The target was a gluconolactonase from Gammaproteobacteria.

Target sequence: MKKLQGSEFSGNNGIELSKDEKHIYVAHMKNMSKLTNTNPTTVVATAQLDYGVFDNLHWVGDKLITAGSRTQNCGQTMTYDCLKDFHVTIINPDNLAVKSLYQGKYTADFSGVSTVLMMDNTYYLGSFYRDKMAYFEGK

Starting minibinder: SPPPKLMTKEENEALGKKIADAYGVDFEKAREFFKKQFKESNPGFEPEDENALALAEMLKILKRDRPEIFKELLKN

In silico complex, binder last:
Amino acid sequence: MKKLQGSEFSGNNGIELSKDEKHIYVAHMKNMSKLTNTNPTTVVATAQLDYGVFDNLHWVGDKLITAGSRTQNCGQTMTYDCLKDFHVTIINPDNLAVKSLYQGKYTADFSGVSTVLMMDNTYYLGSFYRDKMAYFEGK
Amino acid sequence: SPPPKLMTKEENEALGKKIADAYGVDFEKAREFFKKQFKESNPGFEPEDENALALAEMLKILKRDRPEIFKELLKN
């Protein structure tokens, strides 16, 4: 790219493809976009997350799920000082409406939440440190 | 909501073996491979849980390279 598909676009947080492959979902920081899977691509929906950042995206049935740090008084620049605690959030893939599934706290033993996967009604949380995992049971 | 539980090394190993079986690889060989990569990328450091490391890495590769297997693992 500079205007091409580059790391700035896909990179740091999350990307997913719709089941019919007609749309791409990209997330970076507090923003998410739904794009047509065409060349050129078109933005068909956007969302902004009030309480945290989007990170890795995964499908759970017909909804998208993400987990990441919550934001507290970040100002213009996100630093470790303002990325406190975590959230798990469900996203409607049609209009990108968000719903908080879980709001949790970091501990000395587990922080840096960046991904969530659901298997058999258990939500597995991954950290960007990559060598610890945690879980909680769904209702 | 109940607070999340930290996975033990044994729990990470069990889930890692399940994922490795679905991926068609030997978990112990995968674990050594990712441990080596971790040490090359982080000189002077060891992973706290080699099982969690391998599990996280295999899931990323499955999602990227074998999305059909990844989706099947997440169905139930």

The structures and outcomes here are all computed predictions, with no measured affinities behind them.

The first round, Glu48→Ser, was predicted to be advantageous. The glutamate, in a binder loop, had formed a salt bridge with the target's Lys132 but also lay near the like charge of Asp131, which serine only grazed. The pose shifted, moving binder Leu6 and Ala52 off Lys132 and bringing binder Leu53 against target Thr115 and Leu117. Relief of repulsion, the new packing or both may have outweighed the lost salt bridge. This became the running best.

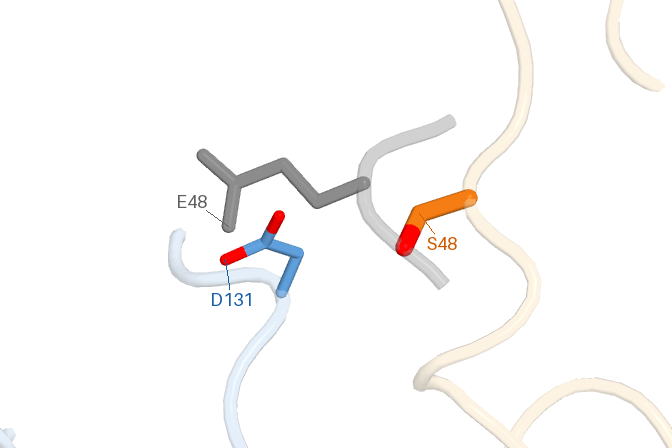
Glu48→Ser near target Asp131, with the old binder laid onto the new pose; old side chains are gray, new ones orange and target residues blue. Here and below, any dashes link polar atoms that lie close in one sampled model; the text counts only contacts that most of the models share.

Lys5→Arg, in the binder's N-terminal loop, left predicted binding unchanged. Both residues lay against target Tyr135 and made a backbone-to-backbone hydrogen bond with it, which a similar side chain would have little reason to disturb. Lysine stayed.

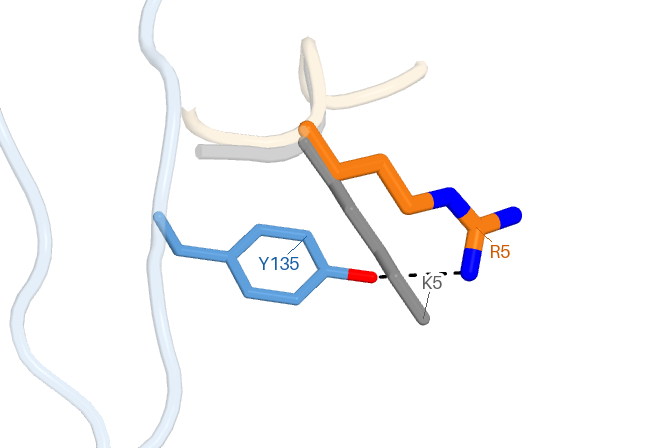
Lys5→Arg beside target Tyr135.

In helix 1, Lys18→Arg was predicted to be tolerated. Arginine preserved the lysine's packing against target Met119 and its salt bridge to Asp120. It added a hydrogen bond to Tyr124, but with no evident benefit, and the swap was not kept.

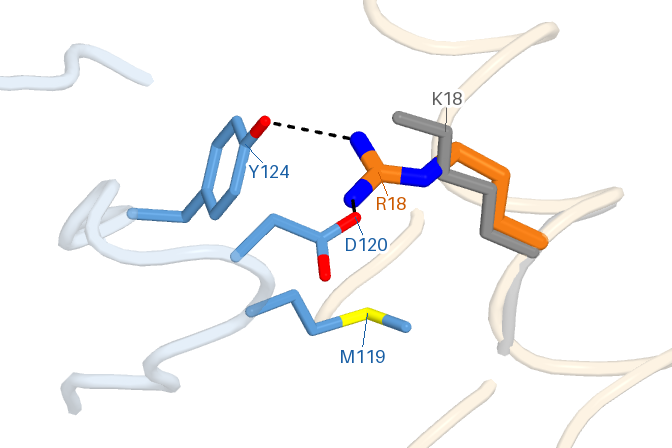
Lys18→Arg with target Met119, Asp120 and Tyr124.

Lys18→Glu was expected to hurt. Glutamate still reached target Met119, but it placed a negative charge beside Asp120. Turning an attraction into a repulsion was the likely cost, and lysine remained.

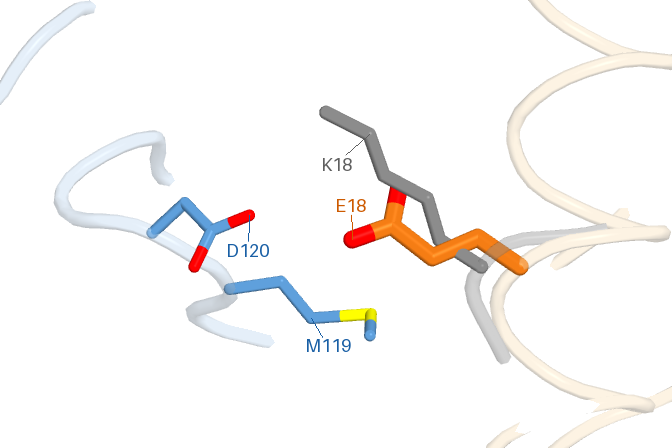
Lys18→Glu with target Met119 and Asp120.

With Ser41→Pro, in helix 2, the design ranked about the same. Serine had only brushed the target's Gln5, and proline made no consistent contact. Binder Asn12 picked up target Met133 elsewhere, but the running best stood.

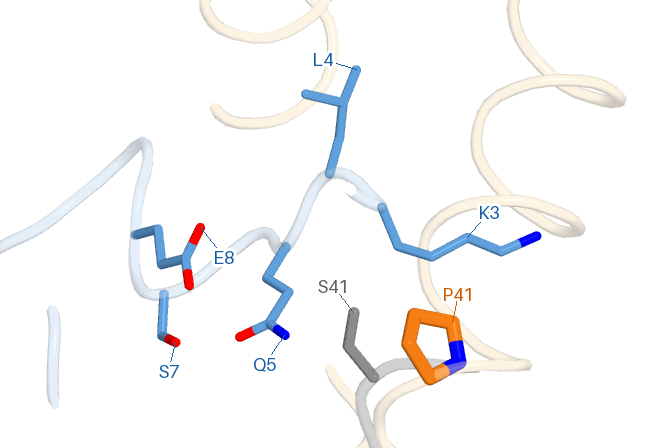
Ser41→Pro near target Lys3, Leu4, Gln5, Ser7 and Glu8.

Glu57→His, in helix 3, made no real difference to predicted affinity. The glutamate had hydrogen-bonded to target His58 and Thr115, whereas histidine lay against Asn13 and bonded to it instead. Binder Phe34 also met target Gln5. One set of polar partners seemed about as good as another, and glutamate was retained.

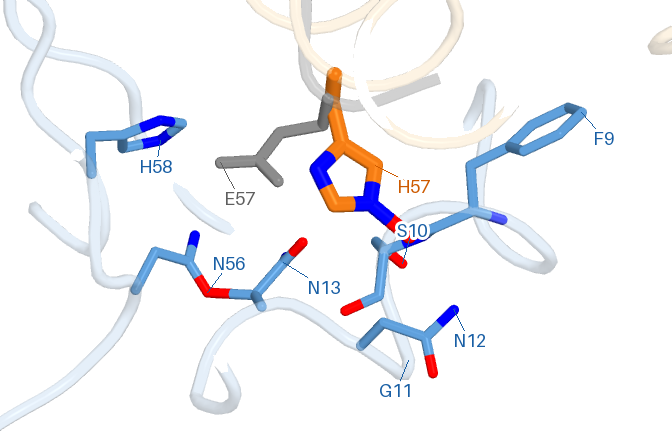
Glu57→His among target residues including Asn13, Asn56 and His58.

Also in helix 3, Leu53→Asn was predicted to be tolerated. Leucine had nestled among target Thr115, Leu117, Tyr124, Leu125 and Met133. Asparagine gave up Tyr124 and Leu125, held the others and added Gly126. A polar amide is an odd match for such a hydrophobic patch, so its similar size may have been what mattered. Leucine stayed.

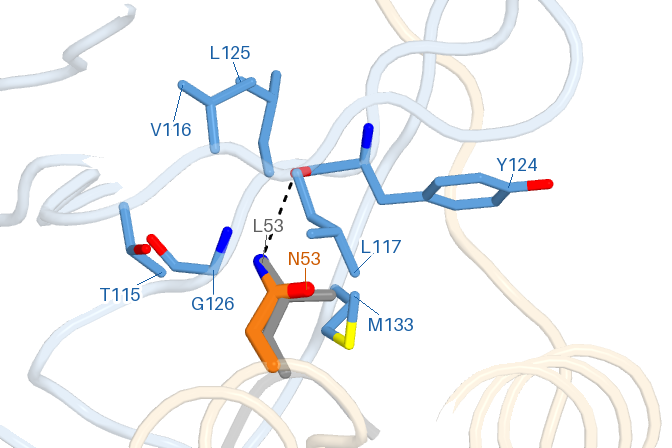
Leu53→Asn against target Thr115, Leu117, Gly126, Met133 and their neighbours.

Predicted binding was unchanged by Glu50→Leu. This loop glutamate had made only glancing contact with target Asp131 and Met133, and leucine found no lasting partner, so its hydrophobic surface apparently went unused. Binder Glu11 and Asn12 gained contacts with target Tyr135 and Met133, respectively, but the swap was set aside.

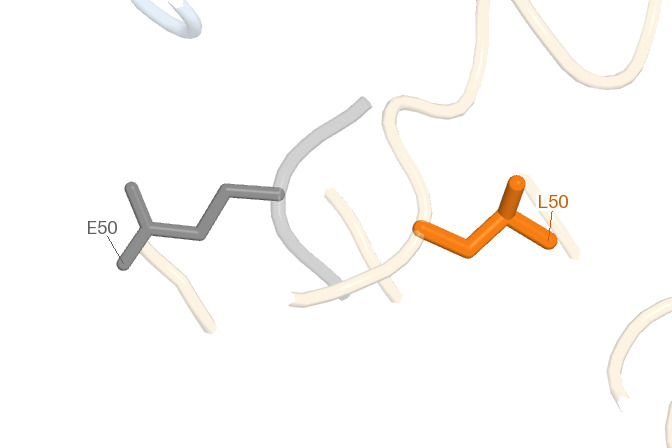
Glu50→Leu, with the old binder laid onto the new pose and no target residue close enough to draw.

Leu53→Phe was predicted to be damaging. The ring touched everything leucine had, plus target Val116 and Gly126. However, binder Ile19 lost its contact with target Leu117, and binder Lys60 lost its hydrogen bond to the backbone of target Leu57. Given that asparagine had been accepted, the ring was probably too bulky and pushed neighbouring parts of the binder away. It was dropped.

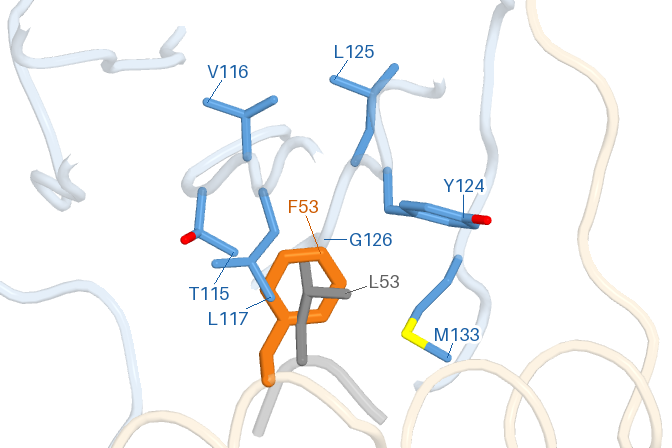
Leu53→Phe against target Thr115, Val116, Leu117, Tyr124, Leu125, Gly126 and Met133.

Lys18→Tyr ranked worse, and lysine was again retained. Tyrosine preserved the packing against target Met119 but could not replace the salt bridge to Asp120. Every residue tried here reached Met119, yet only lysine and arginine held up, which pointed to positive charge as the useful feature.

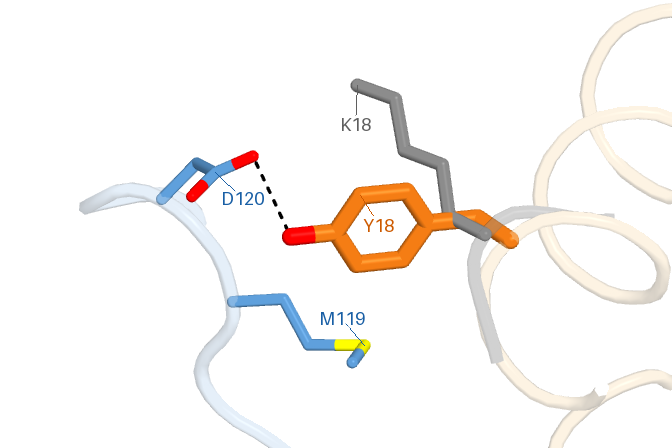
Lys18→Tyr with target Met119 and Asp120.

Pro4→Leu, in the N-terminal loop, improved predicted binding. Proline had sat against target Phe86, Tyr102, Leu125 and Ala134. Leucine kept Phe86 and Ala134 and exchanged the other two for Phe110 and Phe136. Binder Pro2 now packed against target Tyr102 and Phe136, while Ser1 let go of Tyr102, and binder Asn12 gained target Met133. The longer, branched side chain plausibly fitted this aromatic cluster better than proline's compact ring. The swap joined Ser48 in the running best.

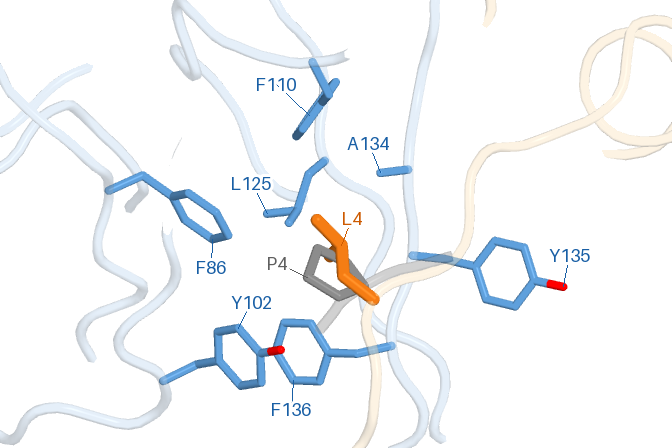
Pro4→Leu among target residues including Phe86, Phe110, Ala134 and Phe136.

On that background, Glu57→Met ranked about level. Glutamate had been touching target Asn56 and hydrogen-bonding to His58. Methionine kept Asn56 and reached Phe9 and Ser10, while binder Asn42 lost its hydrogen bond to the backbone of target Gln5. As with histidine, the position seemed able to change partners freely, and the swap was not adopted.

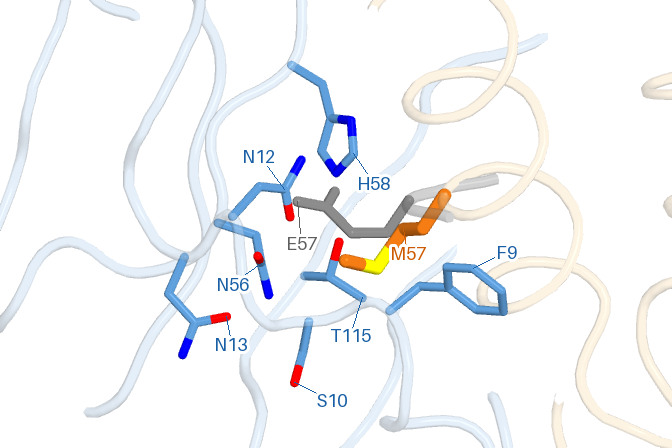
Glu57→Met near target residues including Phe9, Ser10, Asn56 and His58.

Predicted affinity was lower with Leu15→Thr in helix 1. Both side chains touched target Tyr124. Elsewhere, binder Asn12 lost target Met133 and binder Ser41 gained target Gln5. Threonine, being smaller and more polar, may have covered the aromatic ring less well. Leucine was kept.

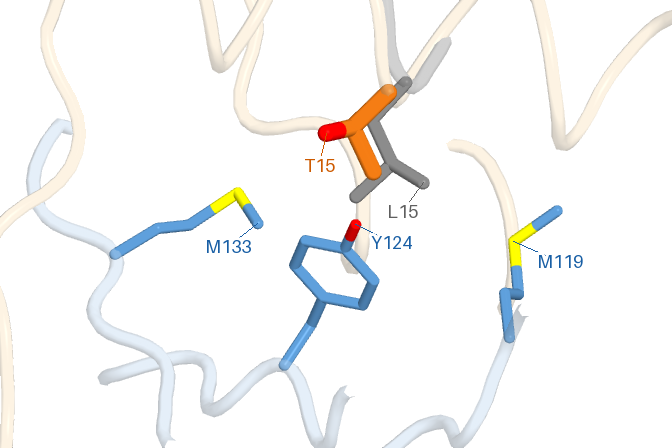
Leu15→Thr with target Met119, Tyr124 and Met133.

Leu15→Ile was expected neither to help nor to hurt. Isoleucine, with leucine's size and hydrophobicity, maintained the contact with target Tyr124. Binder Asn51 gained hydrogen bonds to the target backbone at Ser127 and Arg130, and binder Leu53 reached Gly126, while binder Phe45 left target Leu4. With no net gain, the running best stayed as it was.

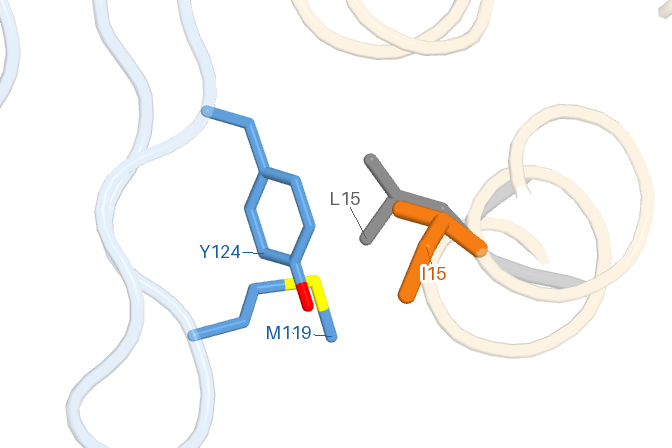
Leu15→Ile with target Met119 and Tyr124.

Leu15→Met reduced predicted binding and was discarded. Methionine also lay against target Tyr124, and binder Asn51 gained a hydrogen bond to the backbone of target Ser127, so the contacts did not explain the decline. Taken together, the swaps here suggested a preference for a branched, fully hydrocarbon side chain of leucine's size.

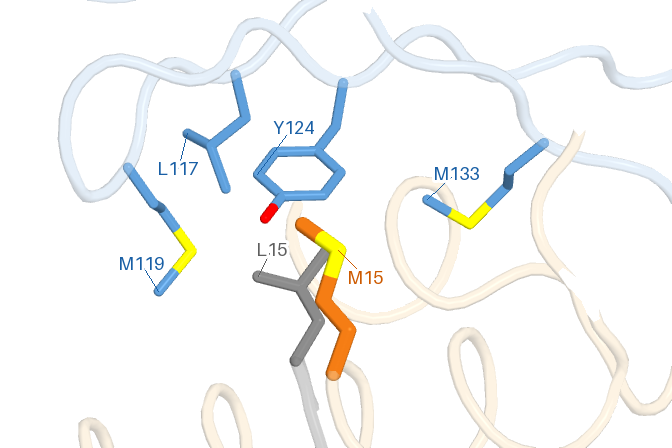
Leu15→Met with target Leu117, Met119, Tyr124 and Met133.

Asn42→Phe, in the loop after helix 2, was expected to help. Asparagine had hydrogen-bonded to the backbone of target Gln5, whereas phenylalanine had no stable target contact, so any benefit was presumably indirect. Binder Phe45, Glu57 and Met58 came away from target Leu4, Asn56 and Phe9, respectively. Meanwhile binder Ser48 formed a hydrogen bond to target Asp131, Asn51 formed one to the backbone of target Ser127, and Ser1 regained target Tyr102. The binder seemed to be trading the target's N-terminal segment for the loop around Ser127 to Asp131. Phe42 was carried forward.

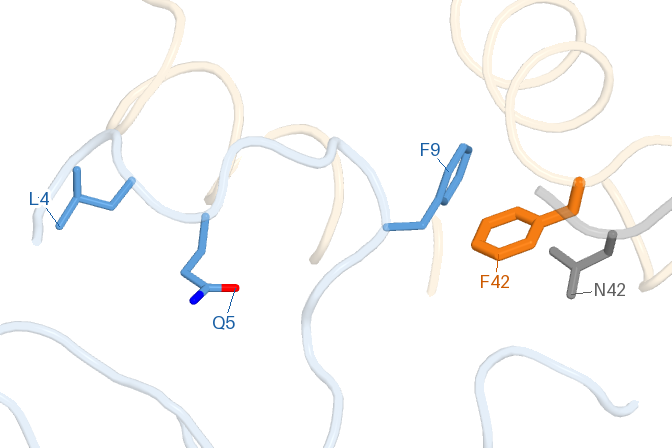
Asn42→Phe near target Leu4, Gln5 and Phe9.

Ser41→Val gave higher predicted affinity and was kept. Neither residue made steady contact with the target, but binder Phe45 and Pro47 now packed against target Phe128, and Ser48 made a backbone-to-backbone hydrogen bond with it. Valine may have helped arrange the end of helix 2 and the loop that follows, though the contacts did not show how. Proline had been neutral here, but before Leu4 and Phe42 were in place, so the two swaps were not directly comparable.

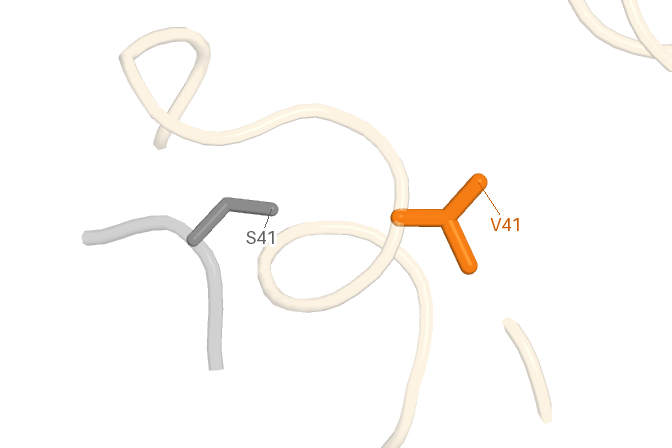
Ser41→Val, with the old binder laid onto the new pose and no target residue close enough to draw.

That design was the overall best, carrying Pro4→Leu, Ser41→Val, Asn42→Phe and Glu48→Ser. It ranked far better than the start, and its interface was predicted with confidence.

Final minibinder: SPPLKLMTKEENEALGKKIADAYGVDFEKAREFFKKQFKEVFPGFEPSDENALALAEMLKILKRDRPEIFKELLKN

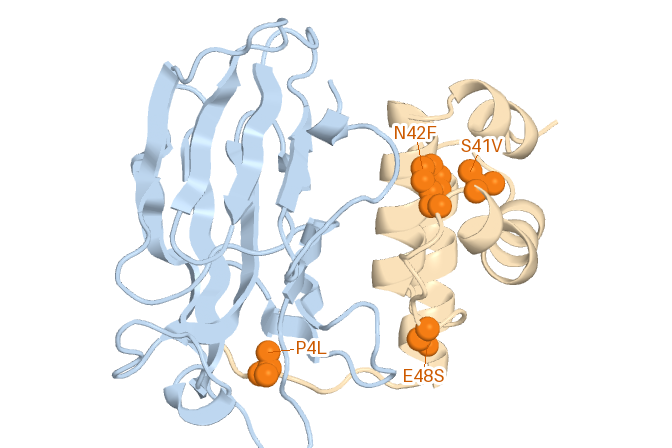
The whole final complex, with the target pale blue, the binder pale orange and the side chains that differ from the start as orange spheres.

For this target, the predictions favored aliphatic side chains of moderate size on its hydrophobic surface. That meant leucine at binder position 4 among target Phe86, Phe110 and Phe136, and leucine or isoleucine at 15 against Tyr124. Leucine at 53 sat by target Leu117 and Met133, where the similarly sized asparagine was also tolerated. Position 18 favored lysine or arginine opposite target Asp120, and 48 did better with a small, neutral serine beside Asp131. Valine at 41 and phenylalanine at 42 appeared to act indirectly, with the following loop settling against target Phe128.

The final model also held backbone hydrogen bonds from binder Lys5 and Met7 to target Tyr135 and Met133, and a salt bridge from binder Lys60 to target Glu16, although Met7 and Lys60 were never varied. Positions 5, 50 and 57 were indifferent to the swaps tried. The predictions argued against losing the positive charge at 18, an aromatic ring at 53, threonine or methionine at 15, and probably an acidic side chain at 48.